Scientist: The binder covers a mostly helical surface of COP9 signalosome subunit 8, where charged and aromatic side chains lie near a glycine-rich loop.

The target sequence is: MPVAVMAAAAASGALGYRKLLEQCETQELEAPGGIATPPVYAQLLALYLLHNDMNNARYLWKRIPPAIKSANPELGAIWSVGQRIWQRDFPGIYTTIGAHQWSESIQPIMEALRGTSF

The starting minibinder, of 72 residues, is: PPLSPEERERREAEQRRRIFPNGGIIARRREQIYLRDQANGGEDPDDDLPPPTLAELQEALEHLRRILARFA

Predicted complex (target, then binder):
């Protein structure tokens, strides 16, 4: 596949999820007390990683209540992928994605992330 | 005649305010979380990353303002 076509395919994948990301941001802000549900947090965190928005992924991680993190280990698994991206550990990104069984809503996002050229 | 884009956005923002009256309060609480993190040196055992820079904090605050603007 030509390089230009590969770049368009990668951009198309992230672009296709832009609307879902904005919907998750809205759902969090509309949530009672500003505390979203675990699926909303997981999707938003994974989508920030897919869009290479490490700053907003990090601030999301800072604002998720600790009780929600401890009760929902998938959140920590998503964050560990983000830590590999931050470290520029490209083989580690793929290993970490492959080591976890993702929920139905997260699996396609992780597949898209695995196809990204870092 | 159809509404101008500016009038459409204004009406949609007004409707969002009726549906989501607490958005400003919730956004302000989130802002306070970020400001307290910076005041504490940005040390957070949960993220295992270096402390955020001031520029990173300002970018996060600006992003929050852009999200909130969808409701204004």
């Amino acid at each position: 596949m030509p390089v230009a076509v590969m770049a368009a395919a990668a951009a198309s994948g992230a672009l296709g999820y832009r609307k879902l990301l904005e919907q998750c941001e809205t759902q969090e802000l509309e949530a009672p007390g500003g505390i979203a549900t675990p699926p909303v947090y997981a999707q938003l965190l994974a989508l920030y990683l897919l869009h290479n928005d490490m700053n907003n992924a990090r601030y999301l991680w800072k604002r998720i209540p600790p009780a929600i993190k401890s009760a929902n280990p998938e959140l920590g698994a998503i964050w560990s992928v983000g830590q590999r991206i931050w470290q520029r550990d490209f083989p580690g990104i793929y290993t970490t994605i492959g080591a976890h069984q993702w929920s139905e809503s997260i699996q396609p996002i992780m597949e898209a992330l695995r196809g990204t050229s870092f | 005649p159809p509404l101008s884009p500016e009038e459409r956005e204004r009406r949609e923002a007004e409707q969002r305010r009726r549906i989501f009256p607490n958005g400003g309060i919730i956004a302000r609480r989130r802002e306070q979380i970020y400001l307290r993190d910076q005041a504490n040196g940005g040390e957070d055992p949960d993220d295992d990353l270096p402390p955020p820079t001031l520029a990173e904090l300002q970018e996060a605050l600006e992003h929050l303002r852009r999200i909130l603007a969808r409701f204004a």

Colleague: Every structure and change in binding here is a computational prediction, not an observation.

Scientist: In the binder's second helix, H63 hydrogen-bonds to the target's E25 and Y48 and rests against its N56. What does H63→N do?

Colleague: It is predicted to weaken binding sharply, leaving no reliable bound arrangement. Asparagine is probably too short to bridge the same partners.

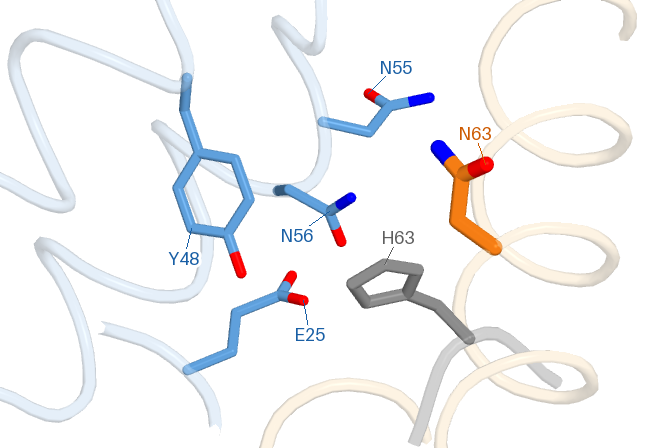
H63→N near target E25, Y48 and N56, with the old side chain gray, the new one orange and target residues blue. Here and below, any dashes link polar atoms that lie close in one sampled model; the text counts only contacts that most of the models share.

Scientist: Binder loop residue D47 forms salt bridges with target R58 and K62, touches W79 and has a backbone hydrogen bond to Q83. And D47→I?

Colleague: That variant scores far below the incumbent, our best design so far, and its placement is uncertain. Isoleucine cannot pair with those positive charges, which likely explains the drop.

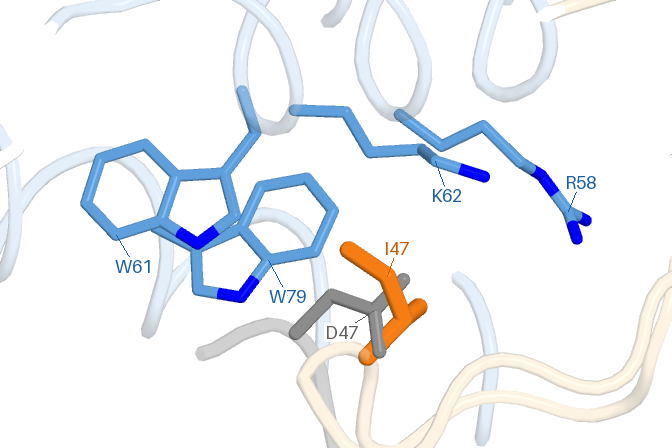
D47→I beside target R58, K62 and W79.

Scientist: What about I26→R in the first helix, where isoleucine lies against target L29, G33 and G34?

Colleague: The modelled interaction gets much weaker, with no dependable docking. A long, charged side chain may fit poorly against leucine and glycines.

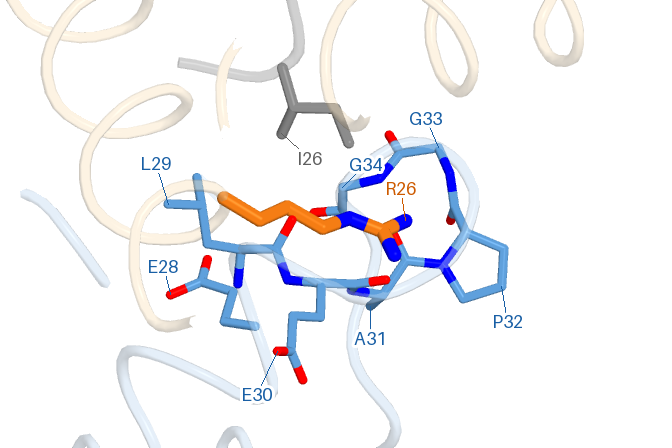
I26→R overlaid on the earlier pose, near target L29, G33 and G34.

Scientist: The binder's loop nestles L49 against target R58, W79 and W86, with a backbone hydrogen bond to R58. How does L49→G fare?

Colleague: It underperforms badly in silico, and no convincing complex emerges. Glycine presumably leaves the tryptophans uncovered and loosens the loop.

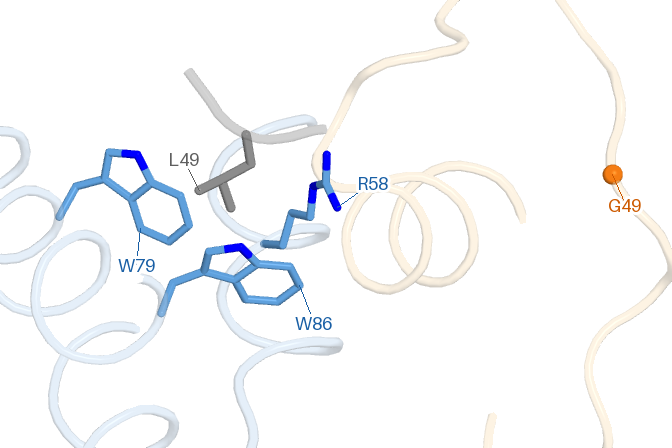
L49→G overlaid on the earlier pose, beside target R58, W79 and W86.

Scientist: E56, in the binder's second helix, touches target N55 and makes a backbone hydrogen bond to it. What happens with E56→S?

Colleague: It is predicted to strengthen binding and becomes the incumbent. Serine keeps the backbone bond and adds a hydrogen bond to target Y59, although binder P50 loses contact with target W86. The small hydroxyl side chain seems to suit the space beside the tyrosine.

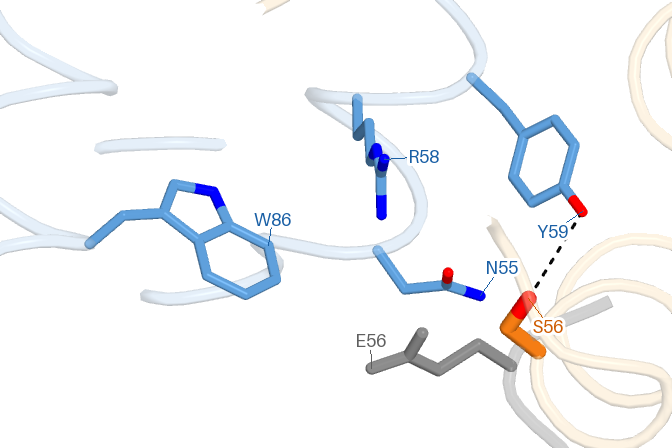
E56→S with target N55, Y59 and W86.

Scientist: In that design, F20 of the first helix leans on target E30. What of F20→M?

Colleague: The mutation is predicted to destabilize the complex greatly, and the binder's position becomes unclear. The rigid ring may support local packing, but that contact alone hardly explains the loss.

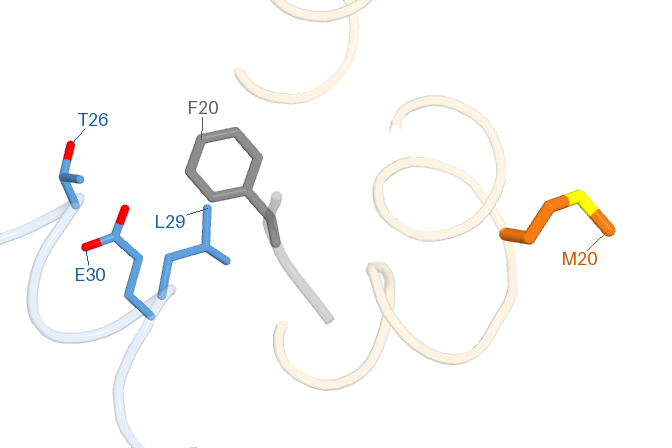
F20→M overlaid on the earlier pose, near target T26, L29 and E30.

Scientist: Further along that helix, D37 forms a salt bridge with target K62. How about D37→S?

Colleague: It scores far below the incumbent, without a trustworthy pose. Neutral serine probably cannot replace the charge pairing.

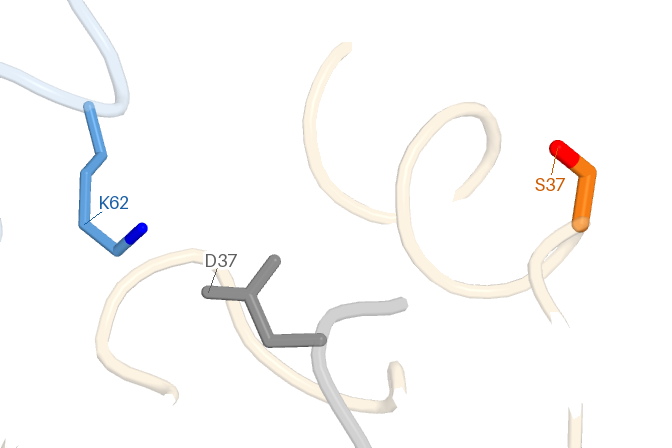
D37→S overlaid on the earlier pose, beside target K62.

Scientist: R30, also in the first helix, touches target Y59 and sits near target R63. What does R30→I give?

Colleague: It outperforms in silico and joins E56→S in the incumbent. Isoleucine still lies against Y59, so the likely gain is relief from repulsion between the arginines.

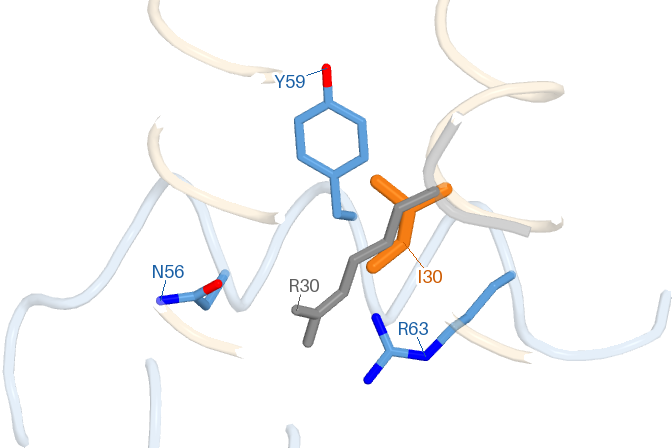
R30→I near target Y59 and R63.

Scientist: And E59→L in the second helix, where glutamate only grazes target N55?

Colleague: Predicted binding is about the same, so the incumbent stays. Leucine also just brushes N55, apparently too lightly to matter.

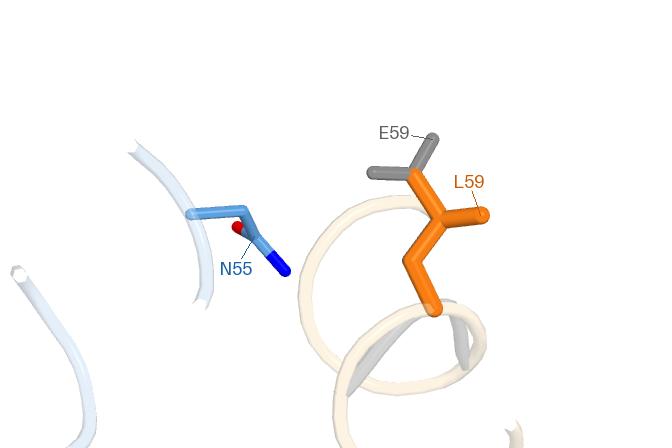
E59→L beside target N55.

Scientist: Y34 in the binder's first helix now has only marginal contact with target Y59. What about Y34→F?

Colleague: It scores level with the incumbent and is not kept. Phenylalanine makes similarly faint contact, suggesting the hydroxyl contributes little here.

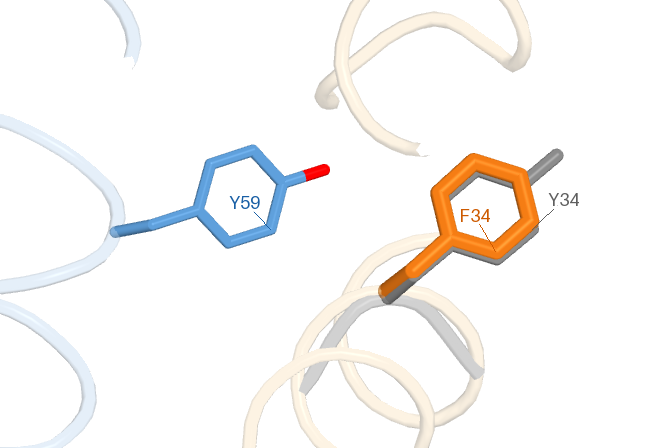
Y34→F beside target Y59.

Scientist: Binder I26 now sits against target E28, G34 and R63. How does I26→Y do?

Colleague: The modelled interaction gets far weaker. Tyrosine meets target L29 instead, and binder R29 comes near the like-charged target R63. Binder Q15, N22 and I25 lose contacts with target E30, G34 and G33, respectively. Like arginine, tyrosine may be too large for this spot.

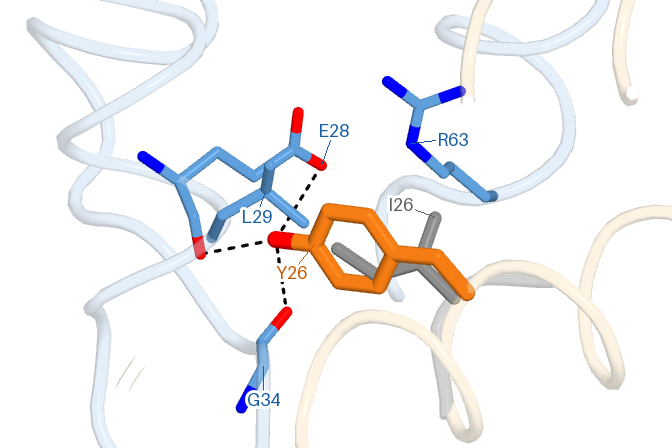
I26→Y among target E28, L29, G34 and R63.

Scientist: In the second helix, I67 contacts target E25 and L29. What follows from I67→V?

Colleague: Little changes in silico, and the incumbent stands. Valine keeps E25 but loses L29, while binder R70 gains a hydrogen bond to the backbone of target E22, perhaps compensating.

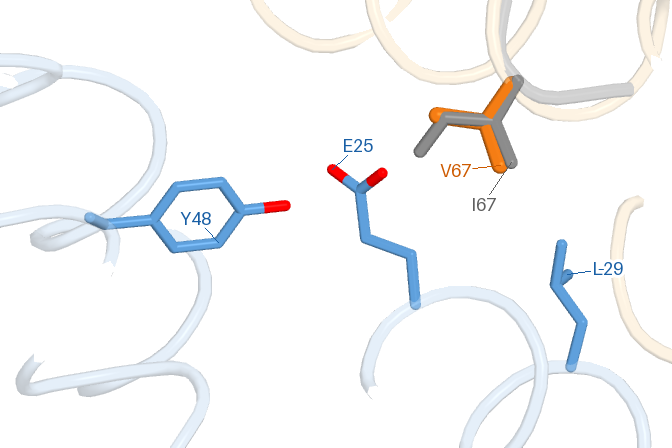
I67→V near target E25, L29 and Y48.

Scientist: Binder loop residue D48 skims target Q83. And D48→G?

Colleague: Predicted stability holds steady, so it is not carried forward. Glycine stays peripheral, and binder D47 gains packing against target R58 and a backbone hydrogen bond to Q83. Added flexibility might offset those gains.

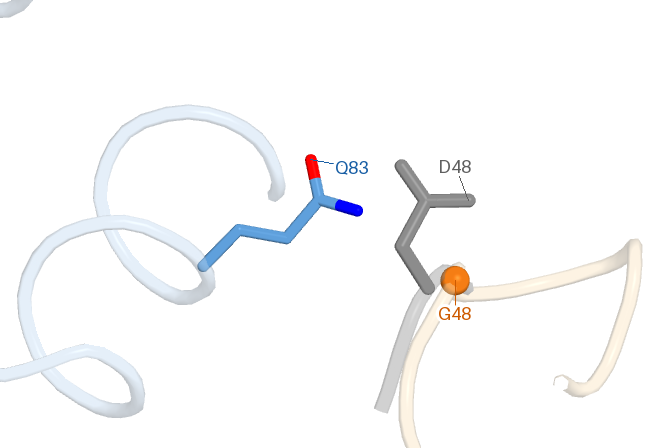
D48→G beside target Q83.

Scientist: What about Q32→E, at a first-helix position with no consistent target contact?

Colleague: The variant roughly ties with the incumbent in silico and is set aside. Glutamate finds no lasting partner either, which is probably why.

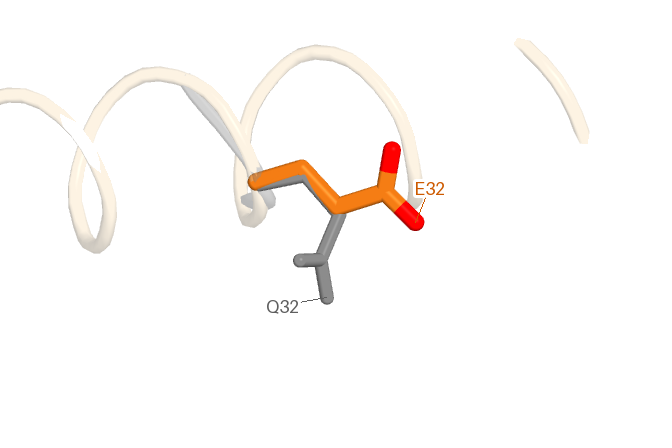
Q32→E, with no target residue near enough to draw.

Scientist: P52 in the binder's loop rests on target R58 and Y59. What does P52→H bring?

Colleague: No clear change in predicted binding, so proline stays. Histidine keeps that packing and hydrogen-bonds to target Y59 and K62. However, binder D37 loses its salt bridge to K62, and binder D46 its backbone bond to target W61, so the effects may cancel.

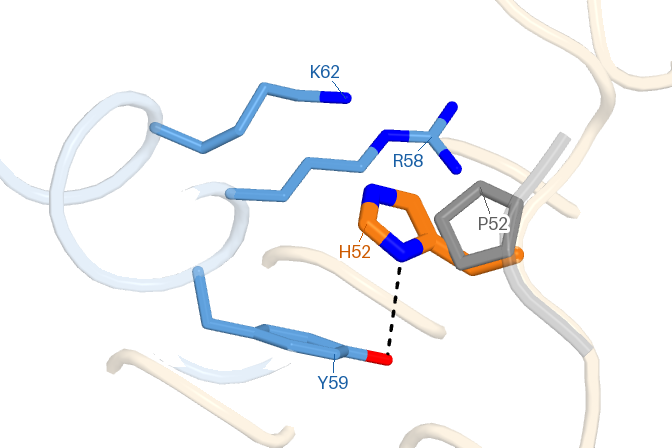
P52→H with target R58, Y59 and K62.

Scientist: N22, in the first helix, hydrogen-bonds to the backbone of target L29 and A31 and touches L29 and G34. How does N22→S compare?

Colleague: It underperforms in silico. Serine bonds to the backbone of L29, A31 and G34, and binder F20 settles against target L29 and E30. But binder Q15 and R18 lose their bonds to E30, and binder I19 leaves L29. The shorter side chain may shift the helix at its neighbours' expense.

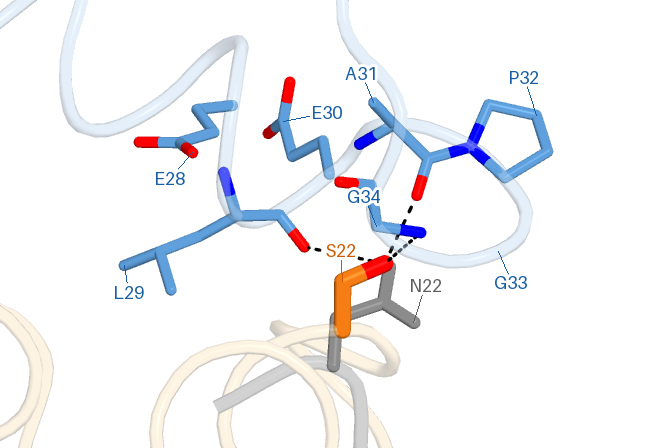
N22→S near target L29, E30, A31 and G34.

Scientist: And I26→P, replacing the isoleucine that meets target E28, G34 and R63?

Colleague: It is predicted to weaken binding severely. Proline holds no stable contact, and although binder F20 reaches target L29, the same Q15, R18 and I19 contacts disappear. Proline probably distorts the helix and fails to fill isoleucine's space.

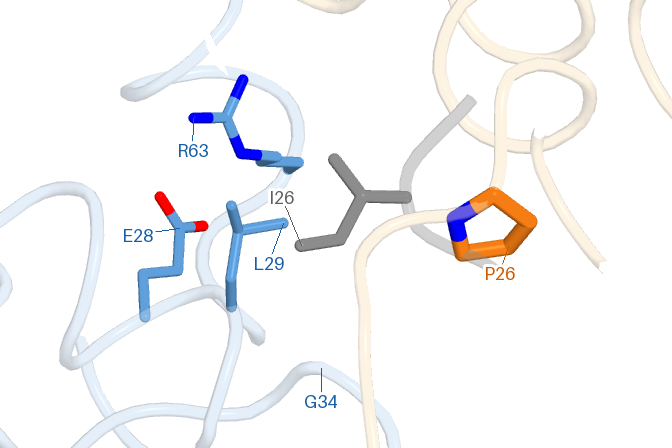
I26→P among target E28, L29, G34 and R63.

Scientist: E6, early in the first helix, has no regular partner on the target. What does E6→G do?

Colleague: The modelled interaction is essentially unchanged, as is the incumbent. Glycine has no partner either, consistent with a position outside the interface.

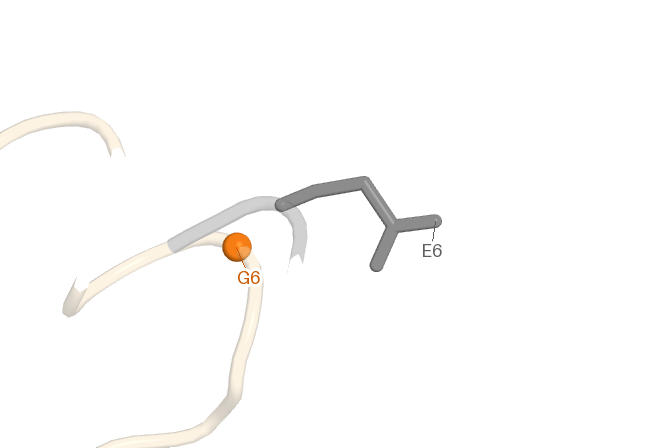
E6→G, with no target residue close enough to show.

Scientist: What about E59→D, at the binder glutamate that brushes target N55?

Colleague: It scores alongside the incumbent and is not adopted. Aspartate hardly reaches N55, and together with leucine it suggests that charge matters little here.

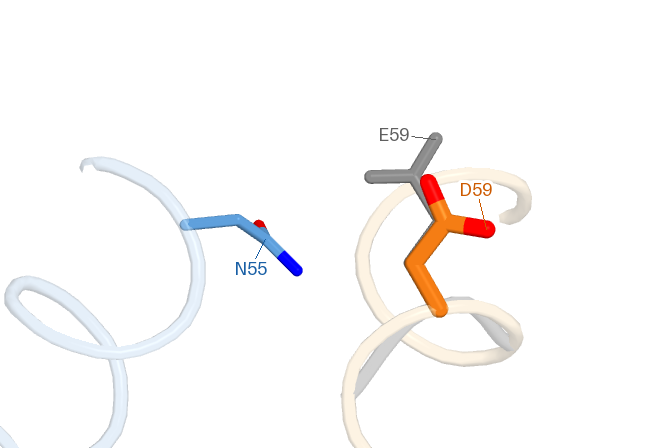
E59→D beside target N55.

Scientist: Which design comes out best overall?

Colleague: E56→S + R30→I, which scores far above the start and has a confidently predicted interface.

Its sequence is: PPLSPEERERREAEQRRRIFPNGGIIARRIEQIYLRDQANGGEDPDDDLPPPTLASLQEALEHLRRILARFA

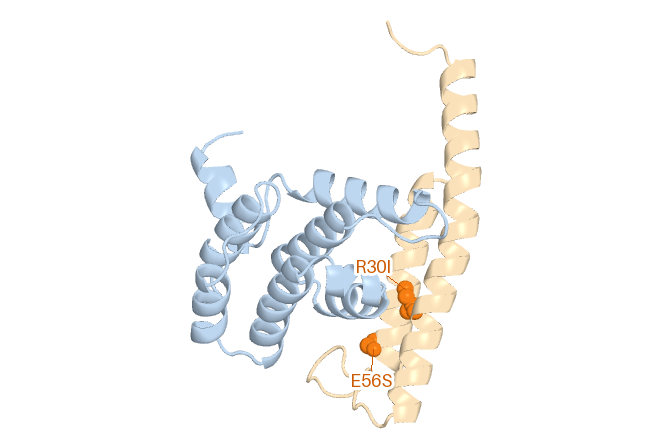
The final complex, with the target pale blue, the binder pale orange and E56→S + R30→I as orange spheres.

Scientist: So what does this target want from a binder?

Colleague: In the first helix, the predictions favor a compact hydrophobic side chain at 26, against target E28, G34 and R63, and asparagine at 22, bonding to the target's backbone while binder Q15 and R18 hold target E30. Around target Y59, they favor nonpolar isoleucine at binder position 30 and a small hydroxyl at 56.

They also favor acidic residues at binder positions 37 and 47 for the target's basic patch of R58 and K62, leucine at 49 against target R58 and W86, and histidine at 63 to bridge target E25 and Y48. Binder F20 is preferred to methionine, for less clear reasons.

The predictions argue against a positive charge at 30, large residues or proline at 26, and trimming the side chains at 22, 37, 49 or 63. The substitutions at 6, 32, 34, 48, 52, 59 and 67 make little computed difference, and extra hydrogen bonds offer no predicted gain at 22 or 52, where neighbouring contacts are lost in exchange.